The binder covered a patch of 6-carboxytetrahydropterin synthase QueD from Ignisphaera aggregans where helices, bearing both charged and nonpolar side chains, lay beside loops with exposed backbone groups. It was an antibody Fv made of heavy-chain (HC) and light-chain (LC) variable domains.

Target sequence: MRYRVGVREYFSAAHRIENHQGPCRNLHGHTYIVDVEVESNSLSEMNMVIDIILLKKIARDAIEVLDHTYLNEVFRDKNVTSELIATYILERICTSLKALGITFLGIKVRIYESPTSWIEVEYP

Starting design: VH: EVHLVESGGALVKPGGSLKLSCAASGFNFRAAILSWVRQTPDKRLEWVATIFFNKKEKYYPDSVKGQFTISRDNAKNTLYLQMSSLKSEDTAMYYCSILDPDDNTYWGQGTSVTVSS VL: DVLMTQTPLSLPVSLGDQASISCKSSQSLRYGGGGAYLEWYLQKPGQSPKLLVYKTSNNASGVPDRFSGSGSGTDFTLKISRVEAEDLGTYYCFQHLVEYRAFGGGTKLEIK

Folding the sequences together gives this model.
Amino acid sequence: MRYRVGVREYFSAAHRIENHQGPCRNLHGHTYIVDVEVESNSLSEMNMVIDIILLKKIARDAIEVLDHTYLNEVFRDKNVTSELIATYILERICTSLKALGITFLGIKVRIYESPTSWIEVEYP
Amino acid sequence: EVHLVESGGALVKPGGSLKLSCAASGFNFRAAILSWVRQTPDKRLEWVATIFFNKKEKYYPDSVKGQFTISRDNAKNTLYLQMSSLKSEDTAMYYCSILDPDDNTYWGQGTSVTVSS
Amino acid sequence: DVLMTQTPLSLPVSLGDQASISCKSSQSLRYGGGGAYLEWYLQKPGQSPKLLVYKTSNNASGVPDRFSGSGSGTDFTLKISRVEAEDLGTYYCFQHLVEYRAFGGGTKLEIK
Repeated sequence: MRYRVGVREYFSAAHRIENHQGPCRNLHGHTYIVDVEVESNSLSEMNMVIDIILLKKIARDAIEVLDHTYLNEVFRDKNVTSELIATYILERICTSLKALGITFLGIKVRIYESPTSWIEVEYP
Repeated sequence: EVHLVESGGALVKPGGSLKLSCAASGFNFRAAILSWVRQTPDKRLEWVATIFFNKKEKYYPDSVKGQFTISRDNAKNTLYLQMSSLKSEDTAMYYCSILDPDDNTYWGQGTSVTVSS
Repeated sequence: DVLMTQTPLSLPVSLGDQASISCKSSQSLRYGGGGAYLEWYLQKPGQSPKLLVYKTSNNASGVPDRFSGSGSGTDFTLKISRVEAEDLGTYYCFQHLVEYRAFGGGTKLEIK
């Protein structure tokens, strides 16, 4: 059996991309939709991959640091992209799961910039 | 290079209060989960608090719940432990420790708290 | 709370011997699809504890391959294949499971 549990969260933040073509050269506010998924081939003593309420707390904890921020200050000296943001969120979720002693087969983070465009990062 | 420096340990009378600090450098503090661990005179290790990224997610063992408060200041790269109603069994060396995203765990050198009349 | 019982409390060895330290938890540490998050630490006199093994069987950076961790469920073991003088000190197992975190009582590895 292979199980997946996912939650959807969102945050709003601003960023500026210098030397980027098109409208992203100036300061932009953006709402990000973030999907977080944990995969496992086994269940806990409570017959869950992870408690969904707990997974929501983990995802919100990782994302809330970014909410209502200027992302260029978070990612100093880097071109802020959805890939960098997704990796940042994934690393924090991974650290939280480790700190809680929750093992997993995989973690996915998907960030939507629009209803039709997204970037996904997976670990491993 | 990772540096953790605990401070604020003292000799305190029973019932007193004390606030410990842990100054951190050499790593991404905002990306770390932070804990306090104490070592009692008999060399037993006891976890006493953990704090996650958003400052609201905190965990304590029953032995210190309601007595200790962990907090973090991400702007100052500093971890705190507020201790109140101190008892003789709280006498210990207090260490801060961190877990970062790269599976590294680091410990400071500790600060000594003695609760004695 | 999860109780960790570590045995033996003291382990006298000669240099070059194999050593084995046991850690038992009061409930299963298995959660999810990987191994259990059970760690081993070594504390030398006058120093803070240092991580040797994480997630039951993974050696931390710089830890020699003579250290090996194993186990599952409630029973975990740390083995040292050939004890060297630098291995002497007190060993602790440590678990974390959701809101609970606990150390074992410690095993002093010493020359006899």

Numbering ran sequentially along each chain, not by an antibody scheme; binder residues are marked HC or LC, and unmarked residues are the target's. All structures and changes in binding were computed predictions, not measurements.

At the outset, the second HC hypervariable loop lay across the helices near Asp61, Glu64 and Arg92 to Leu100, and the third reached Lys98. The first LC loop met the target around Ser42 and Thr103, while the third hydrogen-bonded to the backbone from Lys98 to Gly101. Each mutant was made from, and compared with, the best design so far, called the template.

HC N54S, in short, was predicted to give better binding. The asparagine had hydrogen-bonded to Asp61 and Glu64. Serine kept the backbone and side-chain bonds to Asp61 and simply rested against Glu64, while LC Gly34 lost a backbone bond to Thr103. A compact hydroxyl may have fitted beside the Asp61 carboxylate more easily than the longer amide. This mutant became the template.

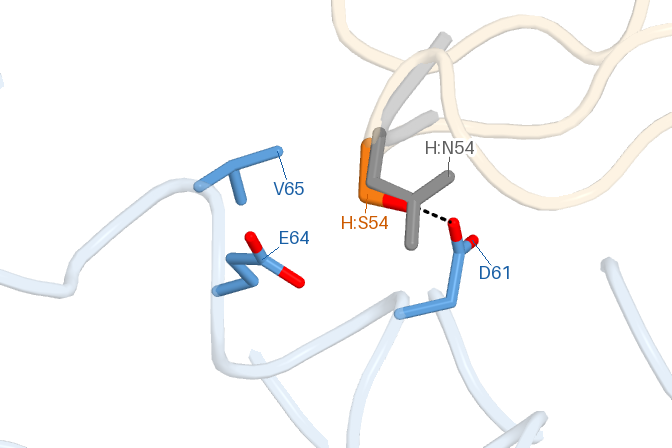
HC N54S is shown with the old side chain in gray, the new one in orange, and target residues Asp61, Glu64 and Val65 in blue. In every panel, a dashed line is a polar contact in that particular model; the text goes by what most predictions agree on, which may be fewer bonds.

After HC F52I, the binder was predicted to hold the target far more loosely than the template did. The phenylalanine had lain against Ser96 and Leu100, and the mutant could not be placed reliably. Isoleucine is also hydrophobic, so the size and flat shape of the ring probably mattered. The edit was dropped.

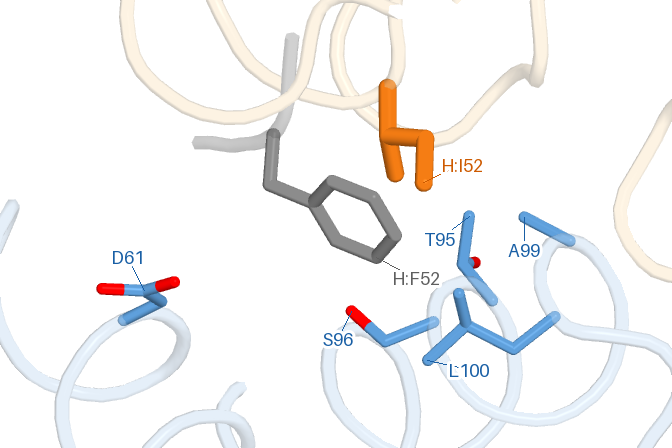
HC F52I is shown with target residues Ser96, Ala99 and Leu100.

HC F53P was expected to make the Fv a far looser binder than the template. The ring had contacted Asp61, Arg92 and Thr95, and the residue's backbone had hydrogen-bonded to Asp61. No dependable model of the mutant complex emerged, but proline lacks both an aromatic ring and a backbone NH, and may also have distorted the loop. The phenylalanine was kept.

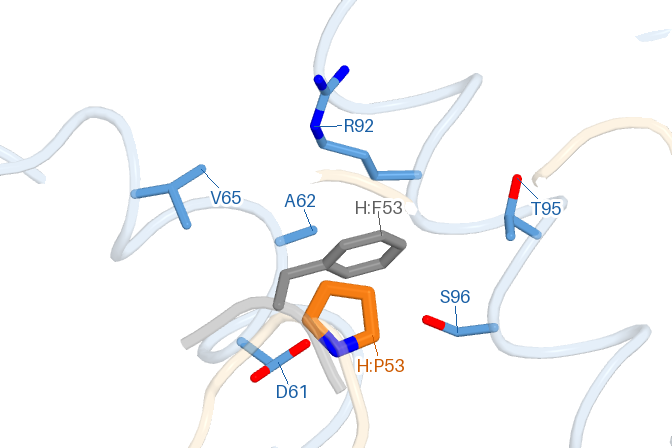
HC F53P is overlaid on the earlier pose near Asp61, Arg92 and Thr95.

Following HC F52S, the modelled complex was much less stable. Serine formed a hydrogen bond to Asp61 but gave up the packing against Ser96 and Leu100, and HC Glu57 lost contact with Asp61. The polar bond apparently could not replace the nonpolar surface that the ring had buried. The template was unchanged.

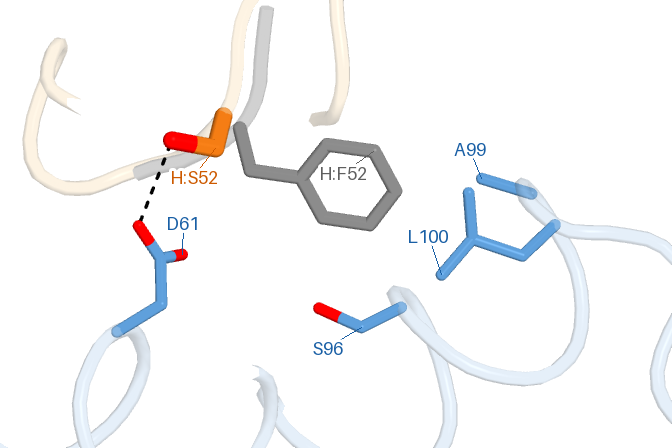
HC F52S is shown with Asp61, Ser96, Ala99 and Leu100.

For LC G32N, the prediction was better binding. Glycine had only grazed Thr103. Asparagine lay against Ser44, hydrogen-bonded through its own backbone to Ser42, and used its side chain to bond to the Val49 backbone and to both backbone and side chain of Thr103. LC Tyr31 also gained a bond to the Asp51 backbone, although HC Ile33 lost contact with Ala99. An amide both donates and accepts hydrogen bonds, which plausibly suited these exposed loops. The edit was carried forward alongside HC N54S.

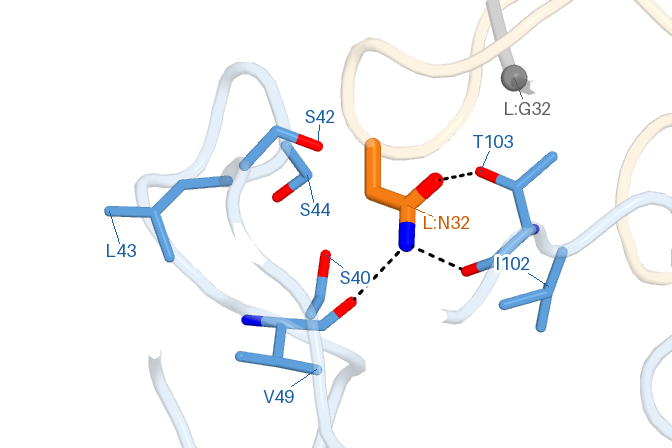
LC G32N is shown near Ser42, Ser44, Val49 and Thr103, with the old binder overlaid on the new pose.

With LC H96K, the binder was expected to hold on about as tightly as the template. In the template, the histidine only skimmed Ala99, Leu100 and Gly101, whereas lysine settled against Ala99. HC Ile33 and HC Leu99 gained contacts along that helix as HC Pro101 and HC Asp102 lost some, and these shifts may have cancelled. The edit was not retained.

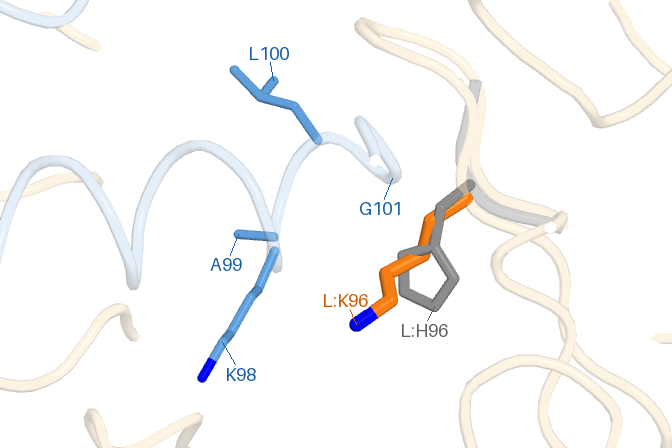
LC H96K is shown beside Lys98, Ala99, Leu100 and Gly101.

HC E57V and LC G33D together were predicted to leave the binder neither tighter nor looser. Valine kept the glutamate's contact with Asp61 and added Lys57. The aspartate lay against Ser42 and bonded to it through its own backbone, where glycine had scarcely reached Ser42 and Leu43. Contacts around Lys98 and Ala99 were also rearranged. This mutant alone could not distinguish two neutral edits from opposing ones, and neither was kept.

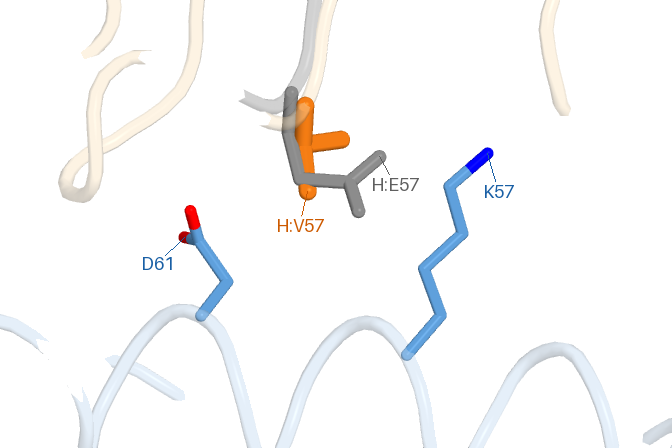
HC E57V is shown with Lys57 and Asp61.

Following HC R30W and HC F52A, the complex was predicted to be far less stable. The arginine had been at the fringe, just reaching Arg92, while the phenylalanine had covered Ser96, Ala99 and Leu100. The mutant's position on the target was uncertain. Loss of the ring would fit the earlier results at HC position 52, but the tryptophan's effect was not isolated. Both edits were discarded.

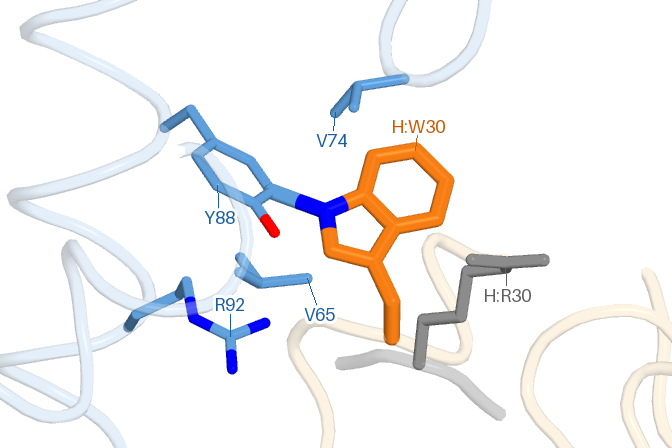
HC R30W is shown with Val65, Val74, Tyr88 and Arg92.

For HC F53P with HC K56Q, in brief, the prediction was much worse binding. The pair removed the ring that met Asp61, Arg92 and Thr95, along with the charge that formed a salt bridge to Glu64, and no reliable pose was obtained. Because the proline had already fared badly alone, little could be learned about the glutamine. The template stood.

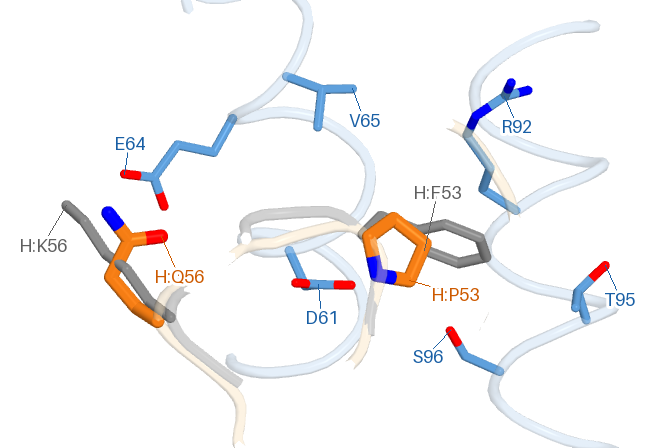
HC F53P and HC K56Q are overlaid on the earlier pose near Asp61, Glu64, Arg92 and Thr95.

After LC Y31G, the modelled binder held the target far more loosely. The tyrosine had nestled against Ile50 and Ile102 and hydrogen-bonded to the Asp51 backbone; glycine made only a glancing contact with Thr103. HC Tyr59 gained a bond to Lys57 and contacts shifted in the third HC loop, but these apparently did not make up for leaving the isoleucines uncovered. The edit was rejected.

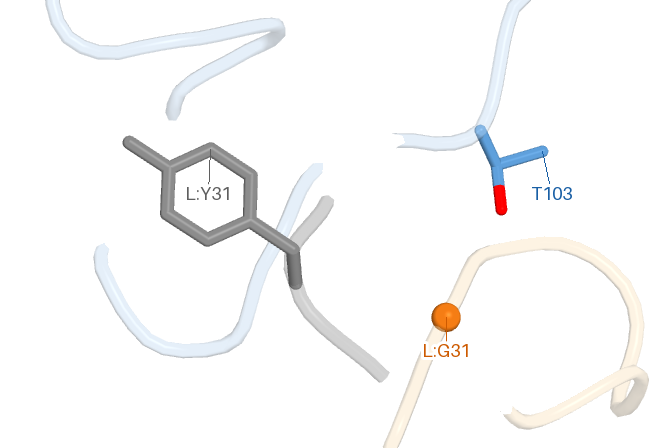
LC Y31G is shown near Thr103, with the old binder overlaid on the new pose.

LC G33D alone was predicted to make the Fv a looser binder than the template. Aspartate again replaced glycine's marginal contacts with packing and a backbone bond at Ser42. Around Lys98 and Ala99, HC Pro101 and HC Asp102 lost contacts while other HC residues gained them, so the contacts offered no clear explanation. Comparison with the earlier double mutant suggested that HC E57V had offset a cost of the aspartate, perhaps by removing a negative charge near Asp61. The glycine stayed.

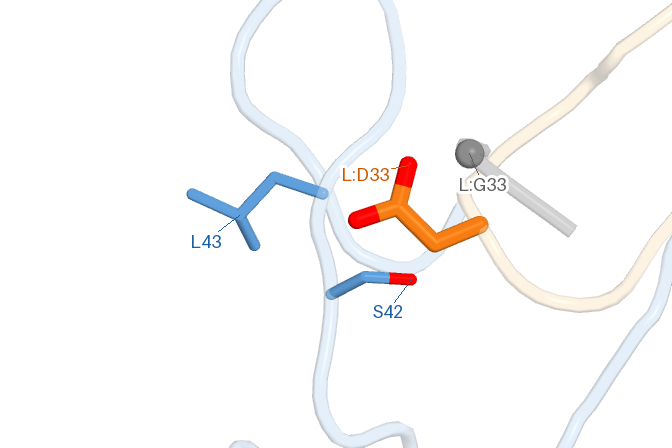
LC G33D is shown with Ser42 and Leu43.

Following LC G35N, the computed complex was about equally stable. Glycine and asparagine each merely brushed Thr103, and nothing changed elsewhere. The added amide seemed to find no partner, and it was not carried forward.

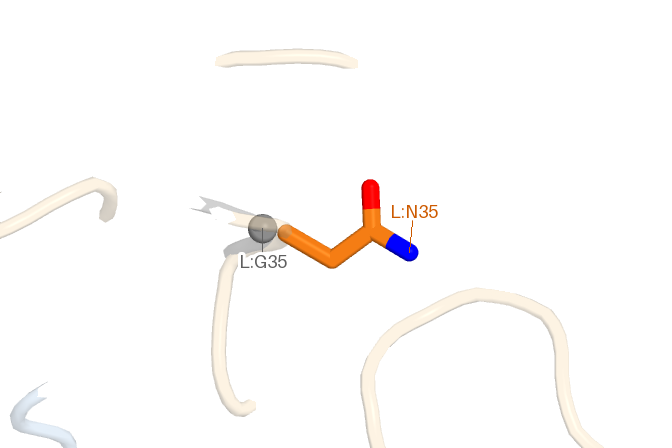
LC G35N is shown with no target residue near enough to be drawn.

For HC I33T with LC V98R, the predicted result was far worse binding. The isoleucine had contacted Thr95 and Ser96, and the valine had shared a main-chain hydrogen bond with Leu100. The mutant could not be positioned with confidence. Either added polarity against the helix or a bulky charge near Leu100 could have been responsible, and both edits were dropped.

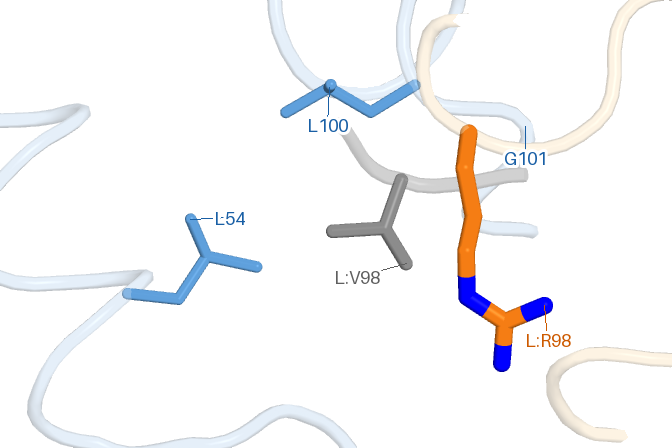
LC V98R is shown with Leu54, Leu100 and Gly101.

After LC N32T, the binder's predicted grip was looser than the template's. Threonine hydrogen-bonded to Thr103 but lost the asparagine's links to Ser42, Ser44 and Val49. Gains elsewhere, including bonds from LC Ser28 to Glu45 and from the LC Gly33 backbone to Ser42, appeared insufficient. The shorter, branched side chain probably could not span the target loops, and asparagine was retained.

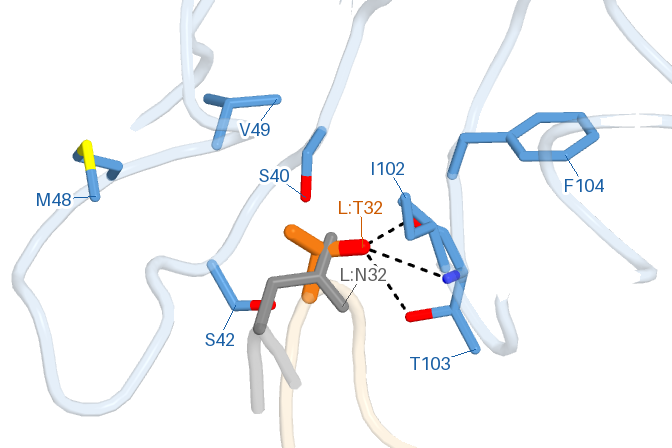
LC N32T is shown near Ser42, Val49 and Thr103.

LC Y31F was predicted to weaken binding relative to the template. Removing the hydroxyl abolished the bond to the Asp51 backbone, and the ring also left Ile50 and Ile102, making only faint contact with Thr103. The hydroxyl may therefore have anchored the ring against the nonpolar patch. The tyrosine was kept.

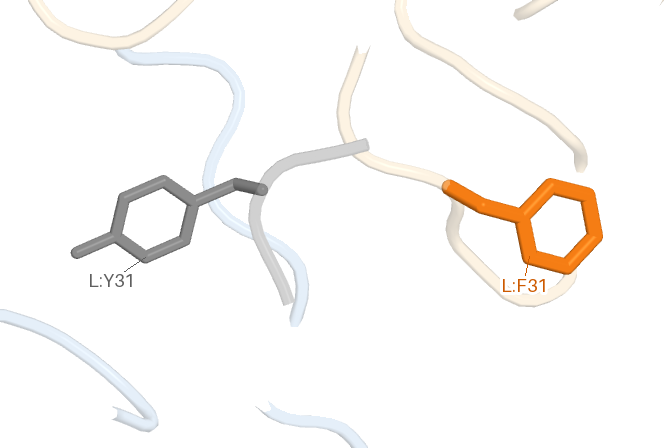
LC Y31F is shown with the old binder overlaid on the new pose and no target residue near enough to be drawn.

Following LC Y31F combined with LC N32L, the complex was expected to be far less stable. Phenylalanine met Met46 instead of Ile50, Asp51 and Ile102, and leucine hovered near Ser44 and Met46 with none of the asparagine's hydrogen bonds. LC Ser28 and LC Arg30 formed new bonds around Leu43 and Glu45, suggesting that the loop had slipped. The loss exceeded that of LC Y31F alone, implying a further cost from the leucine. Neither edit was adopted.

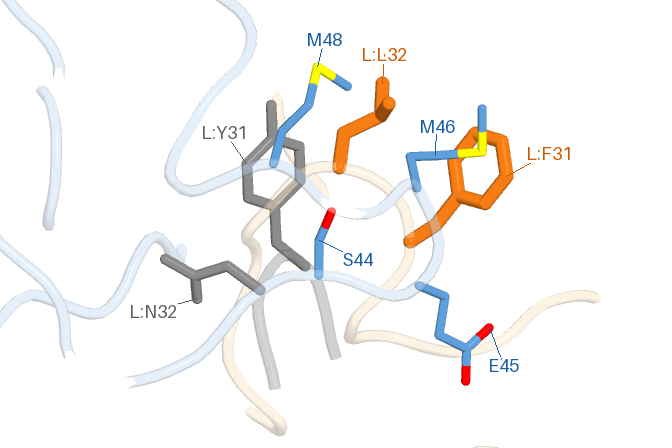
LC Y31F and LC N32L are shown near Ser44, Glu45, Met46 and Met48, with the old binder overlaid on the new pose.

HC I33V with HC P101F, in short, was expected to give better binding. Valine contacted Ala99 where isoleucine had met Thr95 and Ser96. The proline had rested on Lys98 and Ala99, whereas phenylalanine reached Glu91, Cys94 and Tyr123 and made backbone hydrogen bonds to Thr95 and Lys98. HC Leu99 and HC Asp103 gained packing at Lys98, while HC Asp102 lost its contact and salt bridge there. A larger ring and a freed backbone NH offered a plausible explanation, but neither edit was tested alone. Both were kept.

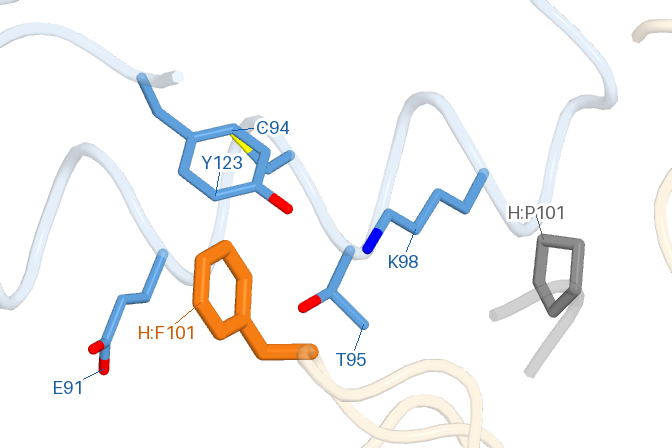
HC P101F is shown with Glu91, Cys94, Thr95, Lys98 and Tyr123, with the old binder overlaid on the new pose.

The best design overall carried HC I33V, HC N54S, HC P101F and LC G32N. It was predicted to bind far better than the starting design, and its interface was modelled with confidence.

Final design: VH: EVHLVESGGALVKPGGSLKLSCAASGFNFRAAVLSWVRQTPDKRLEWVATIFFSKKEKYYPDSVKGQFTISRDNAKNTLYLQMSSLKSEDTAMYYCSILDFDDNTYWGQGTSVTVSS VL: DVLMTQTPLSLPVSLGDQASISCKSSQSLRYNGGGAYLEWYLQKPGQSPKLLVYKTSNNASGVPDRFSGSGSGTDFTLKISRVEAEDLGTYYCFQHLVEYRAFGGGTKLEIK

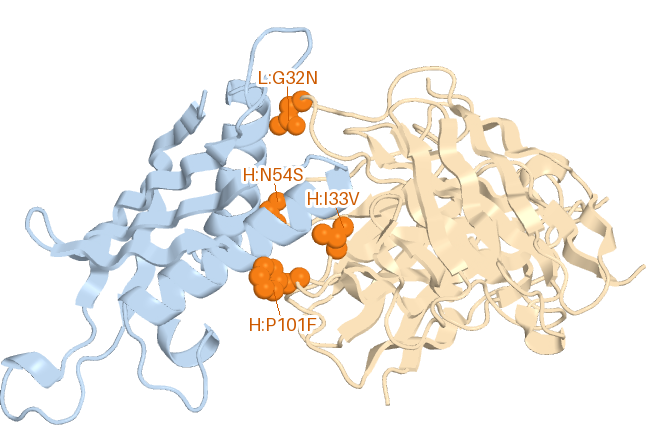
The whole final complex is shown with the target in pale blue, the binder in pale orange, and side chains that differ from the start as orange spheres.

Taken together, the predictions favored aromatic rings on the target's helices: HC Phe52 over Ser96, Ala99 and Leu100, HC Phe53 among Asp61, Arg92 and Thr95, and, when paired with HC Val33, HC Phe101 reaching Cys94 and Tyr123. Beside Asp61 they preferred the small hydroxyl of HC Ser54. On the target's loops they favored side chains able to bond to exposed backbone, namely LC Tyr31 with its hydroxyl and LC Asn32 bridging Val49 and Thr103. Salt bridges from HC Lys56 to Glu64 and from HC Asp103 to Lys98 accompanied these contacts but were not tested in isolation. The changes to avoid, by these predictions, were smaller nonaromatic residues at HC 52, proline at HC 53, loss of the LC 31 hydroxyl or the LC 32 amide, aspartate alone at LC 33, and the pairing of HC I33T with LC V98R.